The target is the Rep protein from Gammaproteobacteria.

Target sequence: VRHCPICQWRFSLRWQAHFYHSLPRVAADYPDARWLFLTLTVRNCPITELGDTLTVMNAAFQRLKDRKEFRGVLGWVRTTEVTRGKDGSAHPHFHTLLMVSPSMLSGDGYVKHARWVELWRDCLRVE

Starting binder sequence: GKIFIIKIKSEDYSIIIEVESGNDKFNYDVAMFLYNQTDSSYYSVELYEYDPKTKKLTLLKKK

Predicted complex (target, then binder):
Amino acid sequence: VRHCPICQWRFSLRWQAHFYHSLPRVAADYPDARWLFLTLTVRNCPITELGDTLTVMNAAFQRLKDRKEFRGVLGWVRTTEVTRGKDGSAHPHFHTLLMVSPSMLSGDGYVKHARWVELWRDCLRVE
Amino acid sequence: GKIFIIKIKSEDYSIIIEVESGNDKFNYDVAMFLYNQTDSSYYSVELYEYDPKTKKLTLLKKK
Repeated sequence: VRHCPICQWRFSLRWQAHFYHSLPRVAADYPDARWLFLTLTVRNCPITELGDTLTVMNAAFQRLKDRKEFRGVLGWVRTTEVTRGKDGSAHPHFHTLLMVSPSMLSGDGYVKHARWVELWRDCLRVE
Repeated sequence: GKIFIIKIKSEDYSIIIEVESGNDKFNYDVAMFLYNQTDSSYYSVELYEYDPKTKKLTLLKKK
């Protein structure tokens, strides 16, 4: 891919400030909101299993939304991207932009990155 | 609530963006902003509204 259409808005602090200030109704409803980026992925799978793999990931994401650690999340943008390995396998990603309460970054609701990784793995392994 | 979906496609590549919360104003405003910010020089870009209860997918915009 010559140009990643989401990379500029996903990772830029300048974009995040522009994003928040360009959405006055959202800013009015959530004046103290902060933003958190998470990438959620699984091991590569054969392309023929991609549909089933995405179904598992979607179910896992629903379970993640039900975890207590997710309670400070006020809304989200989830991007599904599938890249290809050298062997032709599929590598699906969820890139998630979470709008969170401030307590999730520095207060009682804080969830460090390693805990998010653990939560995702737990949600994938249910049954 | 209603889910908004942005599909970004080229010949060899696709991205699906889903916007969801308990706030329909958030969902619409964020989805519209992301659609408008996404460059379409190399990709087709479509914005949909999806109602998960009826499973109705409605195309709102494309470029």

All structures here are predicted, and every binding verdict is computed from them rather than measured.

## Candidate 1

Is predicted binding gained or reduced with I15S+K25R?

Result: Gained, and this candidate replaces the starting design as the reference. On the binder's second strand, S15 gives up isoleucine's packing against target P5 and I6 and only grazes target T79 and T80. On the binder's helix, arginine keeps lysine's salt bridge to target D29 and its packing against target R25, despite the like charge. These contacts don't reveal which mutation helps.

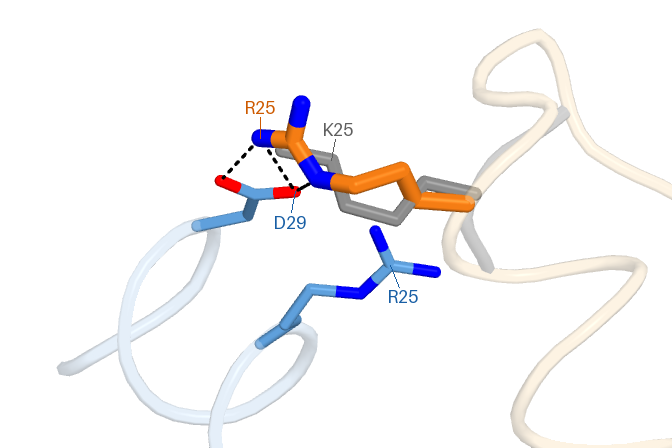
K25R beside target R25 and D29, with the old side chain gray, the new one orange and target residues blue. The close-ups each come from a single predicted structure, whose polar contacts are dashed; the text follows the consensus of the predictions, so the two can differ.

## Candidate 2

How does E20Y+V30W affect the computed thermodynamic favourability of binding?

Result: It goes down, so the reference stays. Y20 keeps the strand's backbone hydrogen bond to target W76 but loses the salt bridge to target K65. On the helix, V30 rests against target F19, while tryptophan also reaches target W35, G75, W76, V77 and M99. Binder N23 loses its hydrogen bonds to target D29 and Y30, suggesting that the added bulk shifts the fit.

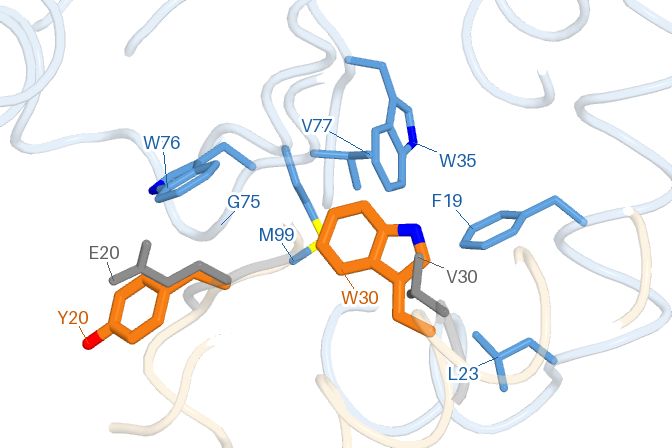
V30W and E20Y with target F19, W35, W76 and M99.

## Candidate 3

Following E20G+G22K, how does predicted binding compare with the reference?

Result: It is better, and both mutations carry forward. Glycine sheds the salt bridge to target K65 and the packing on target W76 but keeps the backbone hydrogen bond, so that side chain seems dispensable. K22, in the adjoining loop, only brushes target L74, as glycine did. Binder E18 gains a hydrogen bond to target W76, which may contribute.

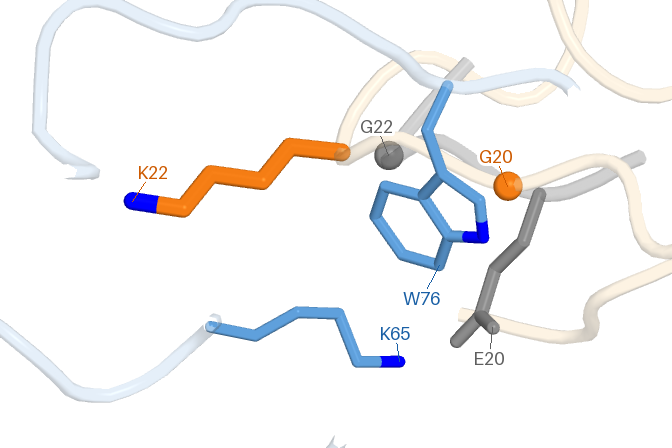
E20G and G22K with target K65 and W76.

## Candidate 4

Claim: I17L+R25F is predicted to bind better than the reference. Agree or disagree?

Result: Disagree; it is predicted to bind far worse and is dropped. On the strand, L17 keeps target T79 but trades target P5 for I6 and V77. Phenylalanine still leans on target R25 but cannot form the salt bridge to target D29. Losing that charge pair is a plausible cost, though the leucine may share responsibility.

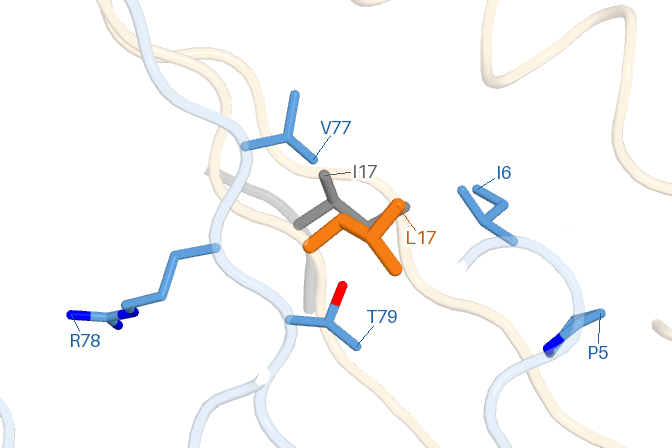
I17L among target P5, I6, V77 and T79.

## Candidate 5

Does I8L+I16F+F26I raise or reduce predicted binding?

Result: It reduces it sharply, so the reference holds. On the strands, L8 sits closer to target P5, and F16 preserves the backbone bond to target T80. The larger change is on the helix: F26 lies against target V26, G75 and M99, whereas isoleucine keeps only V26 and turns toward target R25 and Y30. A shorter, branched side chain probably cannot fill this hydrophobic site.

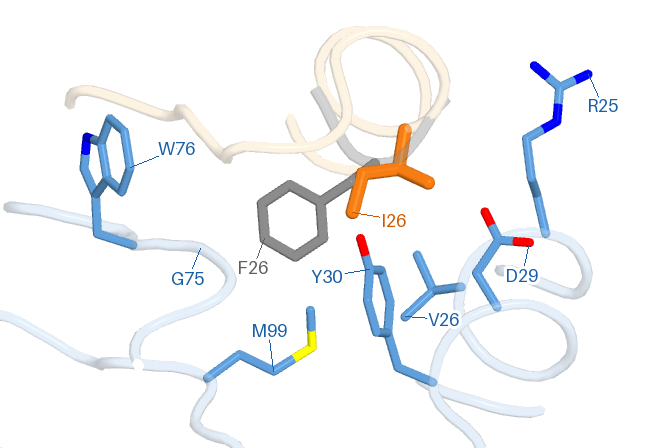
F26I with target R25, V26, Y30, G75 and M99.

## Candidate 6

What does D12P+E18P+F33W do to the computed favourability of binding?

Result: It falls steeply, and nothing carries forward. Loop position 12 has no lasting target contact either way. W33 keeps phenylalanine's contacts along the target helix, adding target L23 and a hydrogen bond to target S22. P18 loses the salt bridges to target K65 and R78, and binder I16 loses its backbone bond to target T80. Proline has no backbone NH and may distort the strand pairing.

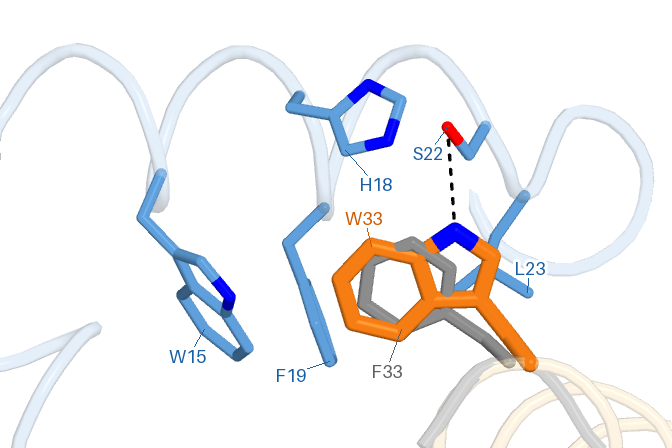
F33W against target W15, H18, F19, S22 and L23.

## Candidate 7

With E18K+Y28Q, how does the binder compare with the reference?

Result: It is predicted to bind comparably, and the reference is retained. K18 replaces the salt bridges to target K65 and R78 with a like charge near R78, yet keeps the backbone bond to R78 and the packing on target W76. Helix position 28 loses only a glancing touch on target R25. Backbone pairing therefore seems to matter more than charge at binder position 18.

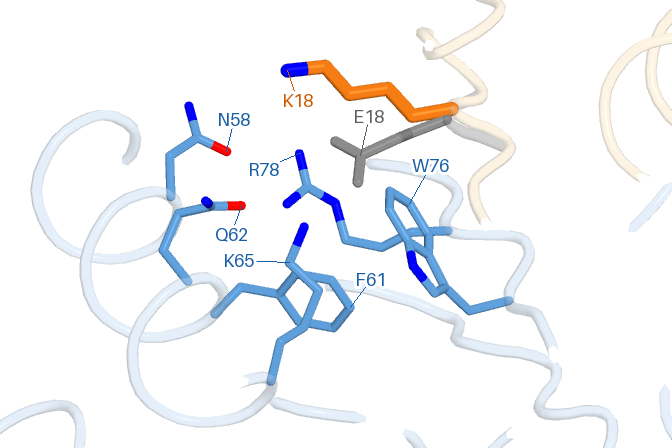
E18K near target K65, W76 and R78.

## Candidate 8

Claim: S21L+V30W improves predicted binding over the reference. Agree or disagree?

Result: Disagree; predicted binding is much worse, and both are discarded. At the strand's end, L21 presses on target G75, which serine only skimmed. W30 leaves valine's partners, target F19 and L23, for target W35, G75, V77 and M99. As in candidate 2, binder N23 loses its hydrogen bonds. Two larger side chains meeting target G75 may crowd the interface.

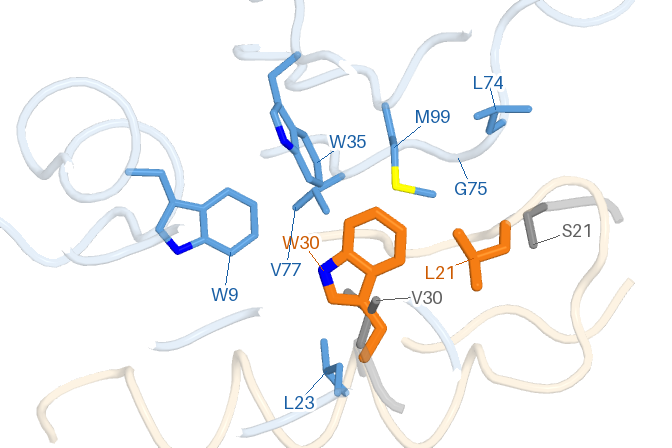
V30W and S21L with target W35, G75, V77 and M99.

## Candidate 9

Is predicted binding gained or reduced with Y13K+D29L?

Result: Greatly reduced, leaving the reference in place. On the strand, Y13 packs against and hydrogen-bonds to target E81, while lysine hardly reaches it despite the opposite charge. On the helix, L29 swaps a salt bridge with target R25 for simple packing. Each mutation removes a polar interaction, and either could explain the drop.

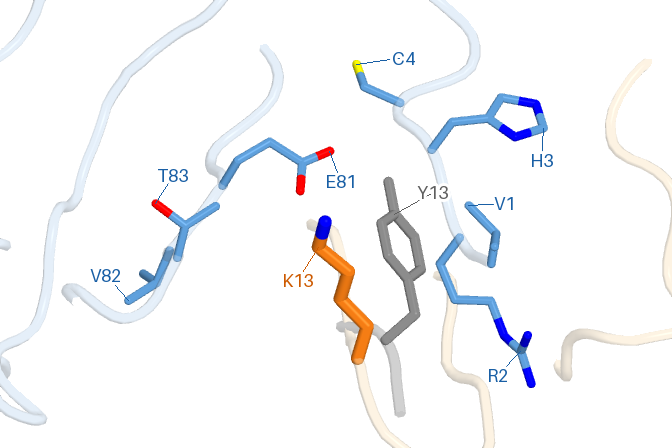
Y13K near target V1, H3 and E81.

## Candidate 10

How is the computed favourability of binding affected by Y13V+R25M?

Result: It goes down a long way, so neither is kept. V13 loses target E81 and merely grazes target H3. Methionine preserves the packing on target R25 but not the salt bridge to target D29. As in candidate 4, removing the like-charge pairing brings no net benefit, which suggests the binder's positive charge is useful here.

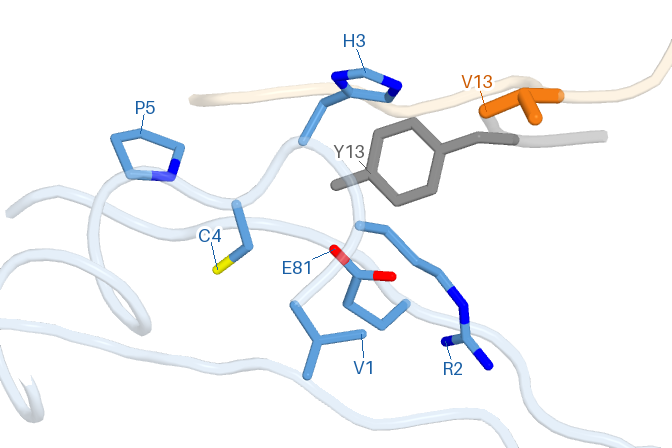
Y13V near target H3, P5 and E81.

## Candidate 11

Following F26N+D29W, how does predicted binding compare with the reference?

Result: It is far worse, and the reference stands. The variant has no reliable predicted placement, so its contacts are unknown. Asparagine removes the ring that lay against target V26, G75 and M99, and tryptophan removes the charge that paired with target R25. Together they plausibly unseat the binder's helix.

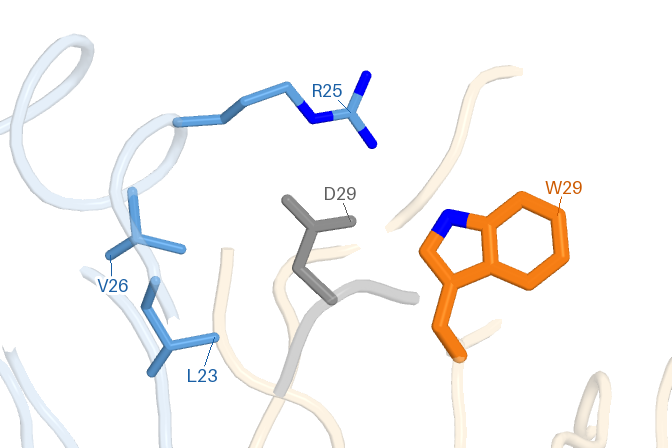
D29W near target L23, R25 and V26, with the variant laid onto the earlier design's pose.

## Candidate 12

Claim: V19A+N23K is a better predicted binder than the reference. Agree or disagree?

Result: Disagree; it is predicted to be far worse and is set aside. On the strand, V19 packs against target V77, which alanine scarcely reaches. In the loop, K23 exchanges hydrogen bonds to target D29 and Y30 for a salt bridge to that aspartate, still resting on the tyrosine. The new charge pair may not repay the lost hydrophobic packing.

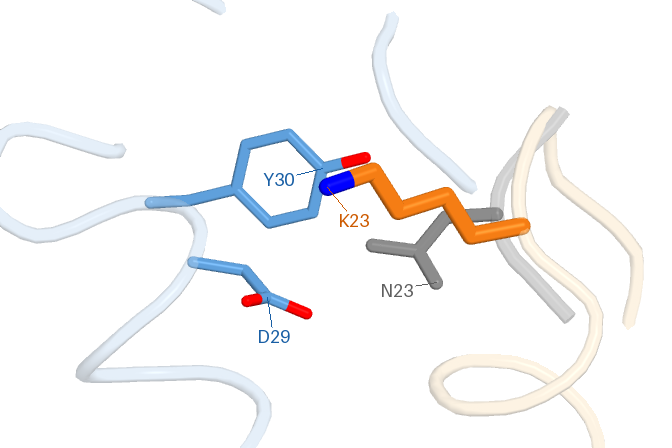
N23K beside target D29 and Y30.

## Candidate 13

Does F4M+S21G+N23S raise or reduce predicted binding?

Result: It raises it, and this candidate becomes the reference. Position 4, on the first strand, has no persistent target contact before or after. G21, like serine, only skims target L74 to W76. S23 gives up the hydrogen bonds to target D29 and Y30, so these appear inessential. Meanwhile, binder K22 gains hydrogen bonds to the backbone of target R71 and L74. Smaller neighbours may let the loop settle there.

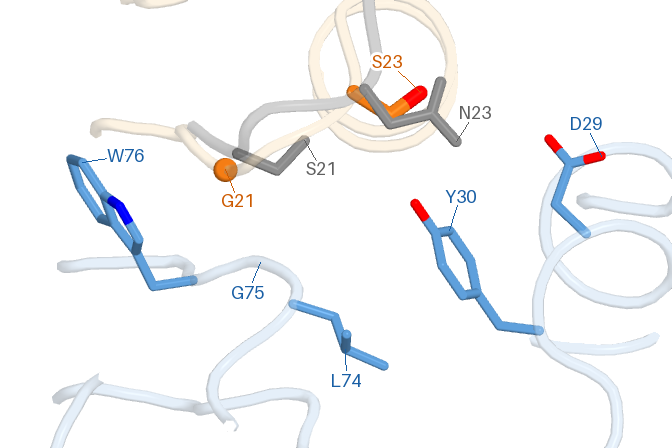
N23S and S21G with target D29, Y30, L74, G75 and W76.

## Candidate 14

What happens to the computed favourability of binding with I17F+G21Y+K22D?

Result: It drops sharply, so the reference is unchanged. No trustworthy pose emerges, leaving the cause uncertain. Rings replace I17, which fitted against target P5 and T79, and the tiny G21, so crowding is plausible. Aspartate also reverses the charge at position 22, where lysine bonded to the backbone of target R71.

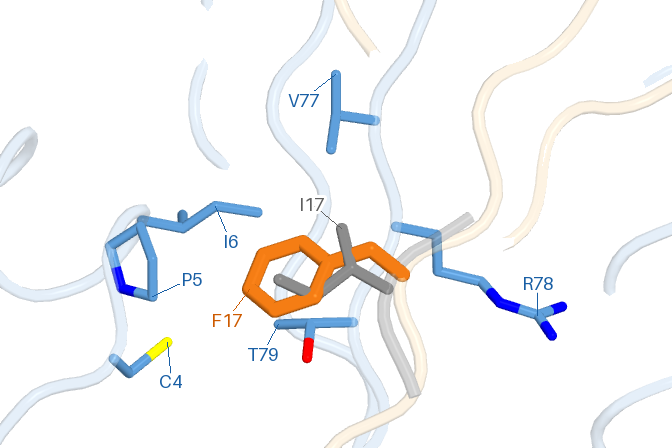
I17F among target P5, I6, V77 and T79.

## Candidate 15

With V19N+G21L+D39K, how does the binder compare with the reference?

Result: It is predicted to bind much worse and is not kept. N19 still meets target V77, but sets a polar group against a hydrophobic one. Loop position 39 stays clear of the target. Unlike glycine, L21 presses on target G75, while binder F26 leaves target G75 and M99 for target R25 and D29. The leucine may be displacing that ring.

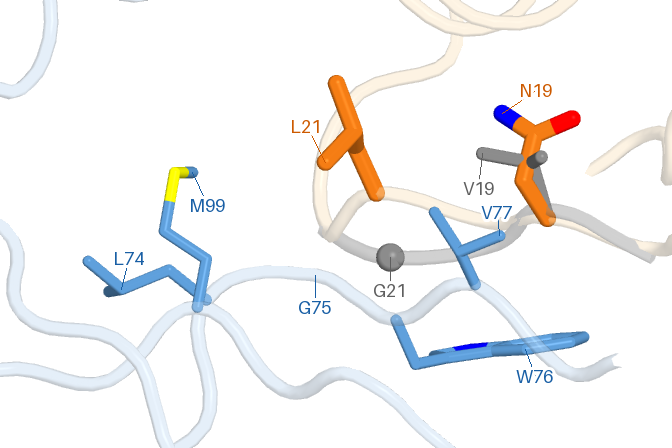
G21L and V19N with target G75, V77 and M99.

## Candidate 16

Claim: I17L+D29N+F33Y is predicted to outperform the reference. Agree or disagree?

Result: Disagree; predicted binding is far worse, and the reference remains. L17 keeps target T79 but again loses target P5. Neutral N29 touches target R25 without a salt bridge. Y33 holds target F19, S22 and L23 but loses target W15 and H18. All three give something up, so the cause cannot be narrowed to one.

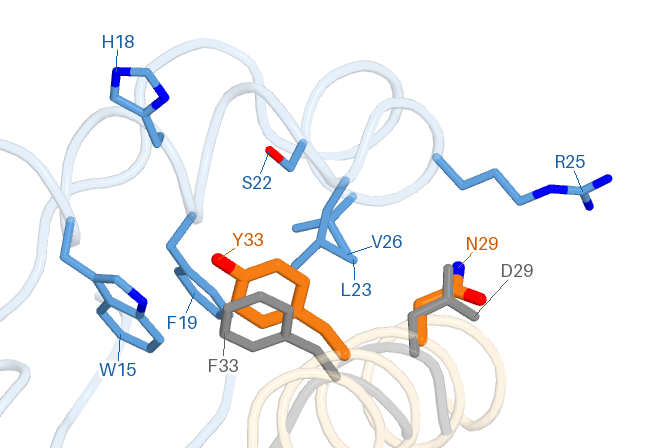
F33Y and D29N with target W15, H18, F19, S22 and R25.

## What this target wants

Candidate 13 is the best design, with a confidently modelled interface and far better predicted binding than the start. It carries F4M+I15S+E20G+S21G+G22K+N23S+K25R.

Final binder sequence: GKIMIIKIKSEDYSSIIEVGGKSDRFNYDVAMFLYNQTDSSYYSVELYEYDPKTKKLTLLKKK

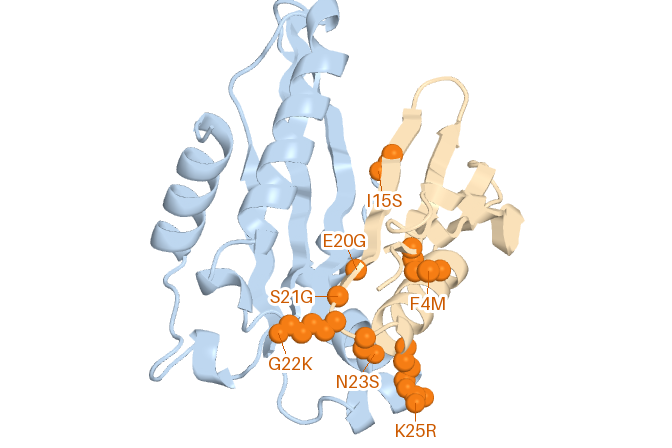
The final complex, with the target pale blue, the binder pale orange and side chains that differ from the start as orange spheres.

Mutations always came in groups, so preferences at single positions are inferences. The predictions favour a binder strand whose positions 16, 18 and 20 pair through the backbone with target T80, R78 and W76, extended by K22 pairing with target L74. Along it, they favour branched hydrophobic I17 against target P5 and T79, V19 against target V77, and small residues at 15, 20, 21 and 23. Charge at 18 appears negotiable.

On the binder's helix, they favour F26 against target V26, W35, G75 and M99, compact V30 against target F19, and F33 spanning target W15 to L23. Opposite charges complete the fit: binder R25 with target D29, and binder D29 with target R25.

The predictions argue against proline in the pairing strand, bulk at binder positions 21 or 30, replacing either helix phenylalanine, and neutralising either of those salt bridges. Keeping binder Y13 also looks prudent, although its bond to target E81 is not a steady feature of the final model.